# Refining a nanobody against a NinX family protein

The starting design was a nanobody of 119 residues, modelled against a phage protein of the NinX family from Paraburkholderia and meeting it mainly through CDR2. All structures and outcomes here were computed, and none was measured in an experiment.

Target sequence: MYVDELKGAWLDYWVGRAEGDSNLKMPLESAPDRKYSSDAALAKPIIDRQRIYIGSICDAELGNQSIACIGETDGRHLPLSADCFCLGDTDLEAAMRCYVYRTYGPDVA

Starting nanobody, numbered sequentially along its chain: QVQLVESGGGLVQAGGSLRLSCTASGRTDDLSNMAWFRQAPGKEREFLATVILRFNLTYYMDSVKGRFTISRDKGKNTVYLQMDSLKPEDTAVYYCTANEGYGRGGEYWGQGTQVTVSS

In CDR2, Arg54 reached the target's helical residues Asp4 and Tyr101, while Ile52 and Phe55 lay against target Phe85. Binder Leu57, Tyr59 and framework Phe47 covered strand and loop residues nearby. In CDR3, Tyr102 rested on target Gly105 and Pro106.

Each trial altered the working design, meaning the best so far, and its changes were kept only if the prediction improved.

## Trial 1: R54T/G103Y

Binder Arg54 formed a salt bridge with target Asp4 and hydrogen bonds to Tyr101 and the Phe85 backbone. The backbone of binder Gly103 bonded to target Asp83. Under R54T/G103Y, the predicted interface became weaker. The variant could not be placed reliably, and neither change could be blamed separately.

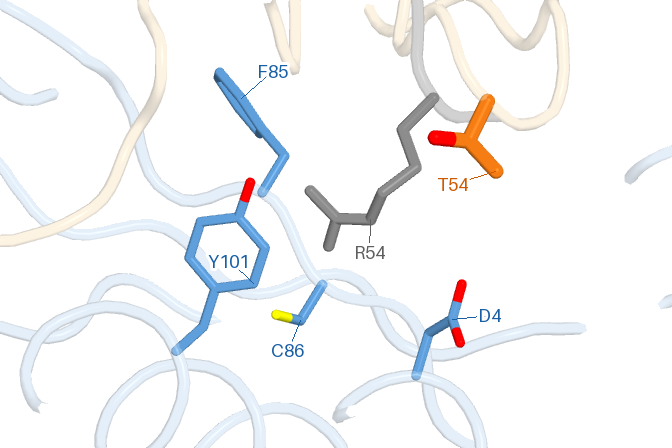
R54T beside target Asp4, Phe85 and Tyr101, with the old side chain gray, the new one orange and target residues blue. The close-ups each come from a single predicted structure, whose polar contacts are dashed; only those that persist from model to model count as bonds in the text.

## Trial 2: R54L

R54L alone exchanged the arginine at target Asp4 for a nonpolar side chain. The variant was predicted to perform far worse than the working design. No dependable binding arrangement emerged, probably because leucine could supply neither the salt bridge nor the side-chain hydrogen bonds.

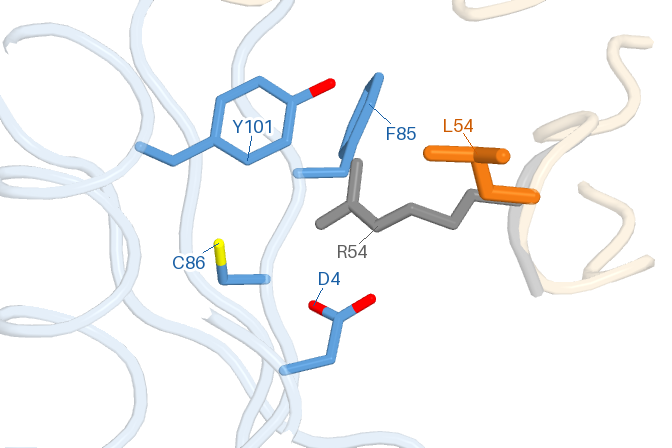
R54L laid onto the earlier pose, near target Asp4, Phe85 and Tyr101.

## Trial 3: N33F/I52V

Binder Asn33, in CDR1, only grazed target Ala82 and Phe85, whereas Ile52 rested against Phe85. N33F/I52V enlarged the first and shortened the second, and the computed effect was unfavorable. The pose was uncertain, leaving no contacts to explain the loss.

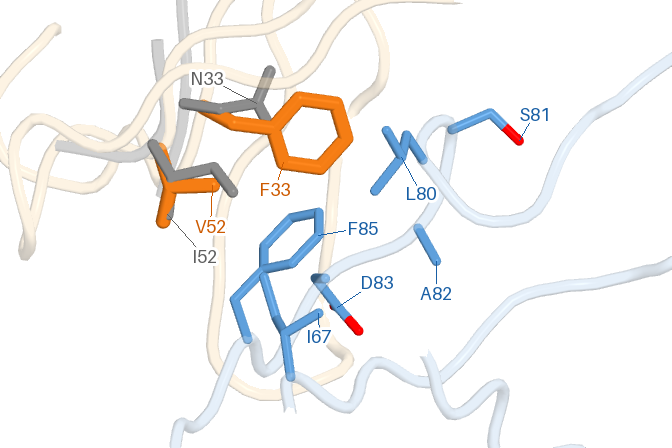
N33F/I52V near target Leu80, Ala82 and Phe85.

## Trial 4: N99Y

Binder Asn99, in CDR3, had no consistent contact with the target. Under N99Y, the predicted interface became stronger, and the change was kept. Tyr99 lay against target Leu80 and Ser81, suggesting that its ring reached a loop surface that asparagine could not. Binder Tyr59 also gained contact with target Ile57, and the Tyr102 backbone bonded to target Asp83.

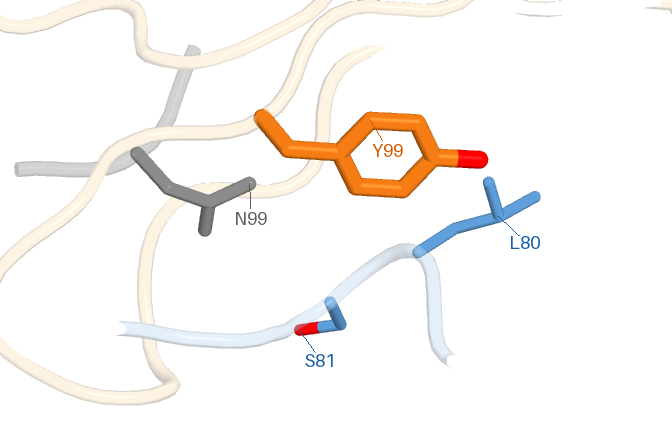
N99Y beside target Leu80 and Ser81.

## Trial 5: G101K

G101K added a positive side chain to CDR3, where glycine had only brushed target Ala82 and Asp83. The variant was predicted to perform on par with the working design and was set aside. Lys101 and binder Tyr102 touched Asp83, and binder Ser32 bonded to the Ala82 backbone, but these additions brought no clear benefit.

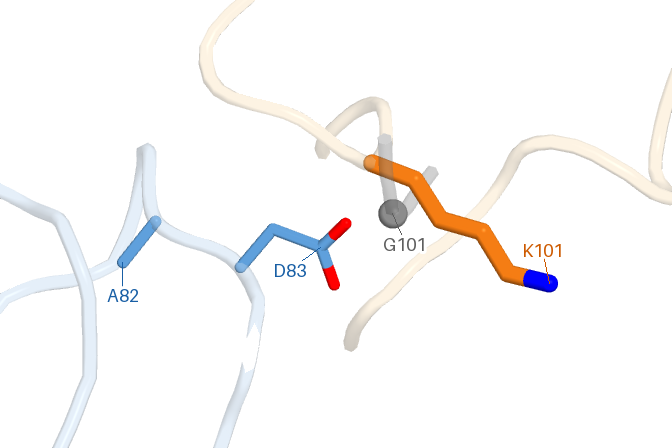
G101K beside target Ala82 and Asp83.

## Trial 6: L57E/Y102R

Binder Leu57 touched target Ile57, Asp59 and Leu87, while Tyr102 contacted target Tyr101 and bonded through its backbone to Asp83. The predicted effect of L57E/Y102R was strongly unfavorable. Arg102 retained the tyrosine's contacts, but Glu57 lost Leu87 and sat close to the negative Asp59. Charge repulsion was a plausible cause, although neither change was tried alone.

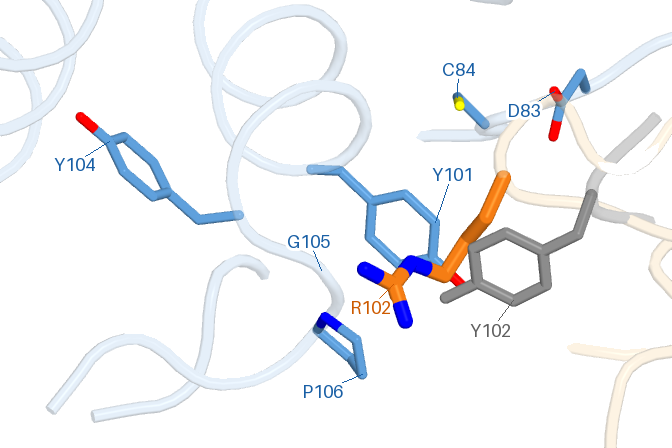
Y102R near target Asp83, Tyr101 and Gly105.

## Trial 7: R54Q

Binder Arg54 still engaged target Asp4, Phe85 and Tyr101. Under R54Q, the modelled interface became much weaker. No reliable pose remained, suggesting that a polar amide could not substitute for arginine's charge and reach.

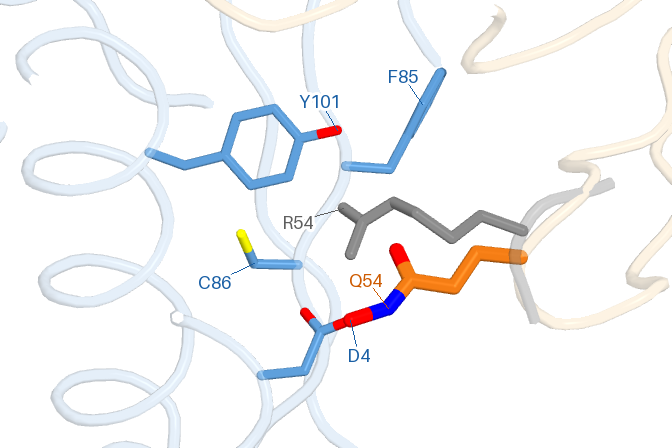
R54Q near target Asp4, Phe85 and Tyr101.

## Trial 8: I52L

I52L moved the branch point of the CDR2 side chain resting on target Phe85. The variant was predicted to perform worse than the working design. Leu52 kept Phe85 and reached target Ile67, but binder Tyr59 lost target Ile57 and His77. The new shape may have disturbed the seating of CDR2.

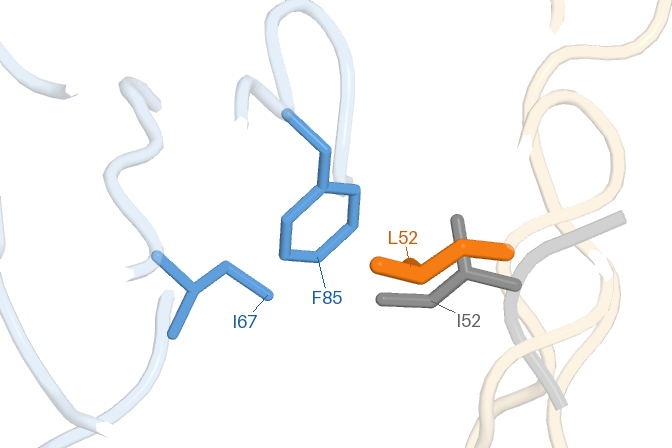
I52L beside target Ile67 and Phe85.

## Trial 9: Y59S

Binder Tyr59, in CDR2, spanned target Ile57, His77 and Leu78. Y59S removed its ring, and the prediction was unfavorable. Ser59 retained only Leu78, probably being too small to bridge the target's strand and loop.

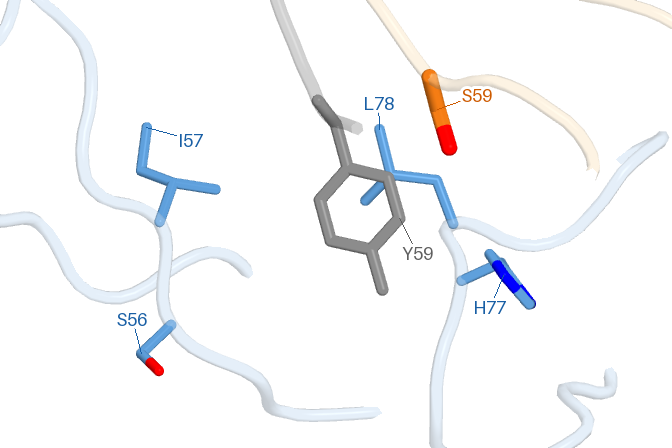
Y59S near target Ile57, His77 and Leu78.

## Trial 10: N33S

In the working design, binder Asn33 lay against target Phe85. Under N33S, the computed interface became weaker. Ser33 made no lasting contact, and binder Tyr59 lost target Ile57. The shorter side chain probably left a gap beside Phe85.

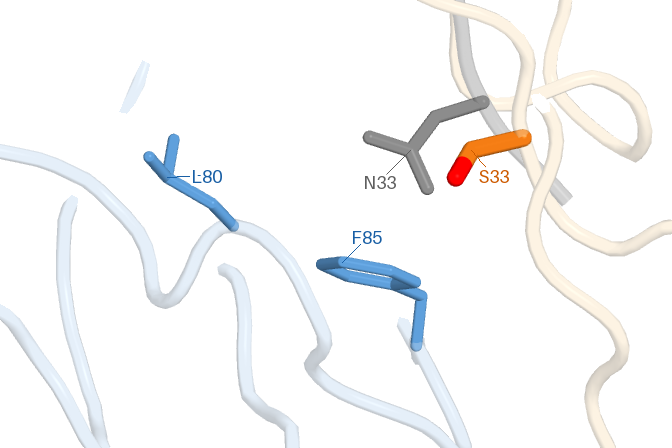
N33S near target Leu80 and Phe85.

## Trial 11: Y99L

Y99L replaced the CDR3 ring covering target Leu80 and Ser81. In the prediction, the variant performed worse than the working design. Leu99 kept only Ser81, and other losses included the contact of binder Phe37 with Leu80 and the bond from binder Tyr102 to target Asp83. Hydrophobicity alone seemed insufficient without tyrosine's length and flat face.

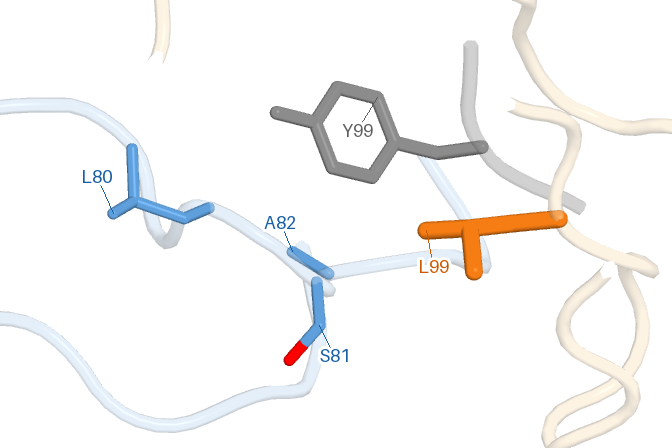
Y99L beside target Leu80, Ser81 and Ala82.

## Trial 12: I52F/R54Y

I52F/R54Y put aromatic rings where binder Ile52 met target Phe85 and Arg54 paired with target Asp4. The computed effect was strongly unfavorable, and the variant had no trustworthy pose. Losing arginine was a likely cause, though crowding by Phe52 could not be excluded.

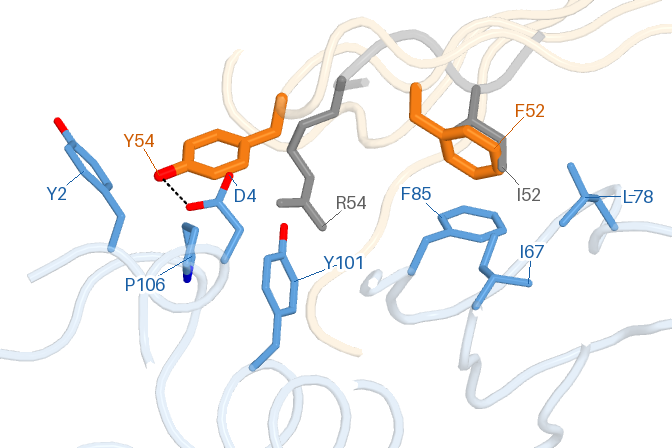
I52F/R54Y near target Asp4, Ile67, Phe85 and Tyr101.

## Trial 13: F55I

Binder Phe55, in CDR2, contacted target Asp4, Phe85, Cys86 and Leu87. Under F55I, the predicted interface became much stronger, and the change joined N99Y in the working design.

Ile55 itself retained only Leu87. Elsewhere, binder Ser32 bonded to the target Ala82 backbone, and binder Tyr102 traded its bond to target Asp83 for packing against Ile70 and Gly71. Binder Leu57 and Tyr59 lost target Asp59 and His77, respectively. The smaller side chain may have let the nanobody settle more comfortably, although these contacts did not fully explain so large a gain.

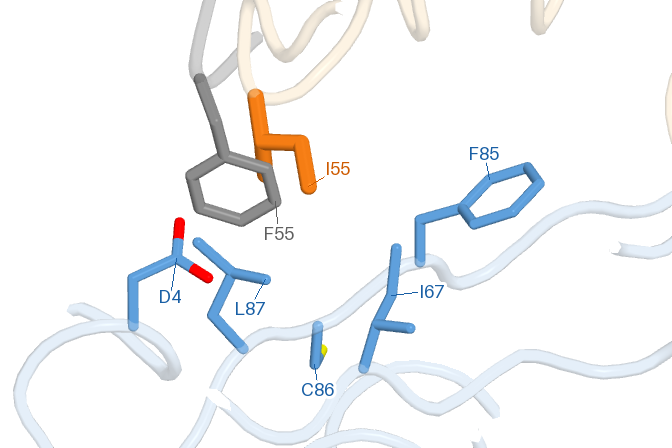
F55I near target Asp4, Phe85, Cys86 and Leu87.

## Trial 14: R54W

R54W placed a bulky indole where binder Arg54 held target Asp4, Phe85 and Tyr101. The variant was predicted to perform far worse than the working design. Its placement was unresolved, suggesting that aromatic surface could not compensate for the salt bridge.

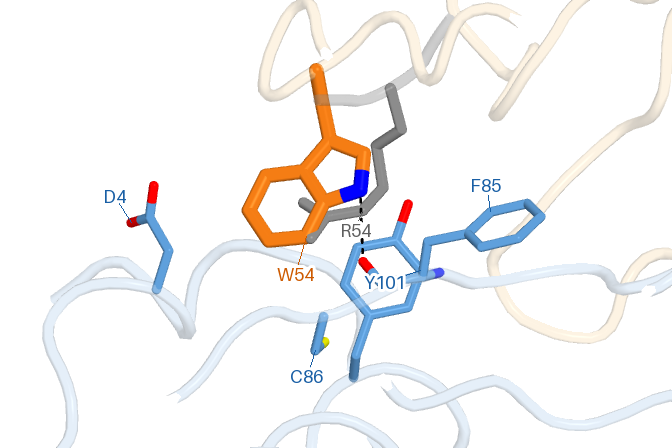
R54W near target Asp4, Phe85 and Tyr101.

## Trial 15: S32Y/R54I

Binder Ser32, in CDR1, bonded to the target Ala82 backbone, while Arg54 paired with target Asp4. For S32Y/R54I, the prediction was strongly unfavorable. No convincing pose was found, as with earlier arginine replacements, so the separate effect of Tyr32 remained unknown.

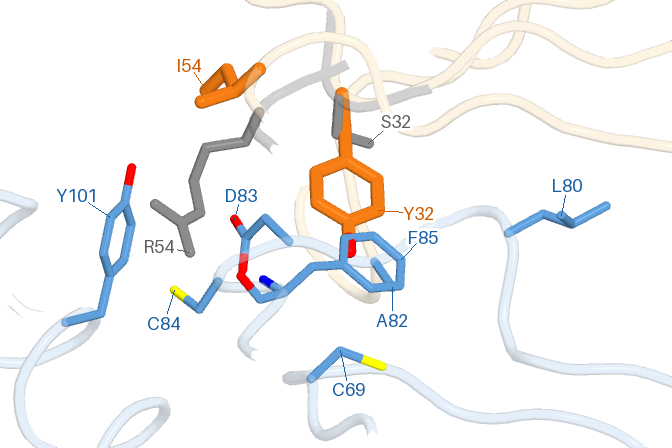
S32Y/R54I laid onto the earlier pose, near target Ala82, Phe85 and Tyr101.

## Trial 16: L57I/G101K

Binder Leu57 lay against target Ile57 and Leu87, and binder Gly101 skimmed target Ala82 and Asp83. Under L57I/G101K, the predicted interface became stronger, and both changes were kept.

The new isoleucine retained Leu87, and the lysine rested against Asp83. Binder Ser32 gained a hydrogen bond to the target Leu80 backbone, and the backbones of binder Tyr102 and target Ala82 bonded to each other. A closer fit along this loop may have helped. G101K alone had been neutral, but that was before F55I, so the gain could not be assigned to either change.

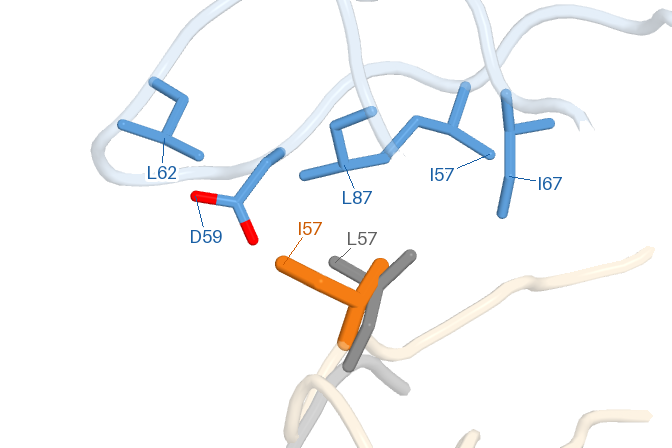
L57I near target Ile57, Asp59 and Leu87.

## Trial 17: R54E

R54E reversed the charge of the binder residue paired with target Asp4. The variant was predicted to perform far worse than the working design. It could not be positioned with confidence, plausibly because glutamate both removed the salt bridge and repelled Asp4.

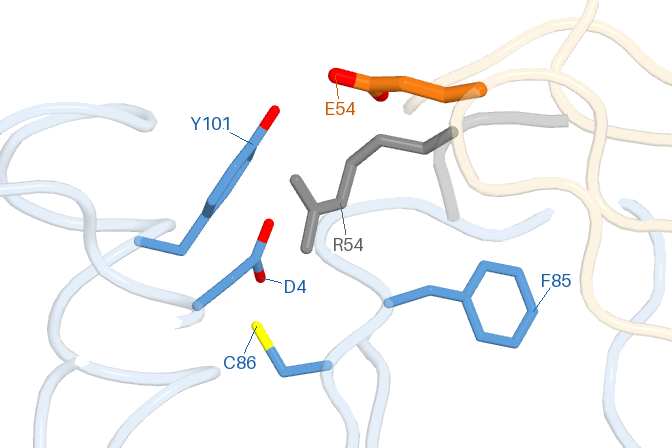
R54E laid onto the earlier pose, near target Asp4, Phe85 and Tyr101.

## The resulting design and what the target favored

The best design came from trial 16 and carried F55I/L57I/N99Y/G101K. Its interface was modelled with confidence and predicted to be far better than the starting one.

Final sequence: QVQLVESGGGLVQAGGSLRLSCTASGRTDDLSNMAWFRQAPGKEREFLATVILRINITYYMDSVKGRFTISRDKGKNTVYLQMDSLKPEDTAVYYCTAYEKYGRGGEYWGQGTQVTVSS

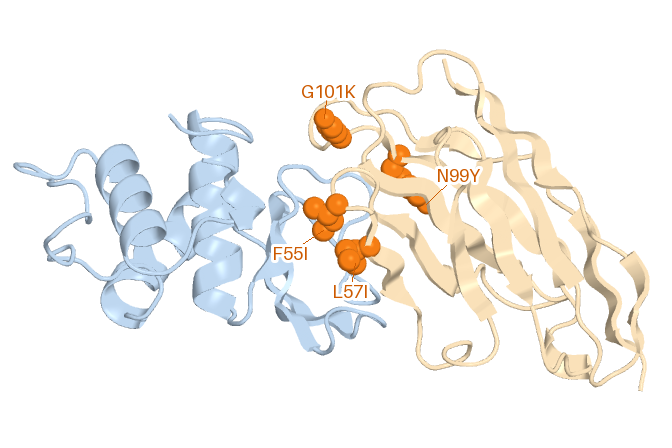
The final complex, with the target pale blue, the binder pale orange and side chains differing from the start as orange spheres.

Above all, the predictions favored arginine at binder position 54, where it paired with target Asp4, bonded to the Phe85 backbone and lay against Tyr101. Around it, they favored compact, branched hydrophobic side chains over target Phe85 and Leu87: isoleucine at 52 and 55 and, on the evidence of a paired change, at 57.

They also favored broad coverage of the target loop around Leu80. Tyrosine suited binder positions 59 and 99, reaching target Leu78 and Leu80 respectively, while binder Asn33, Phe37, Phe47 and Thr50 also surrounded Leu80. Binder Ser32 and Tyr102 supplied hydrogen bonds to the loop's backbone, and lysine was accommodated at binder position 101 beside target Asp83.

The predictions argued against replacing binder Arg54, shrinking residues 33, 59 or 99, and using leucine at 52 or phenylalanine at 55. Less certainly, they also disfavored a negative charge at binder position 57, next to target Asp59.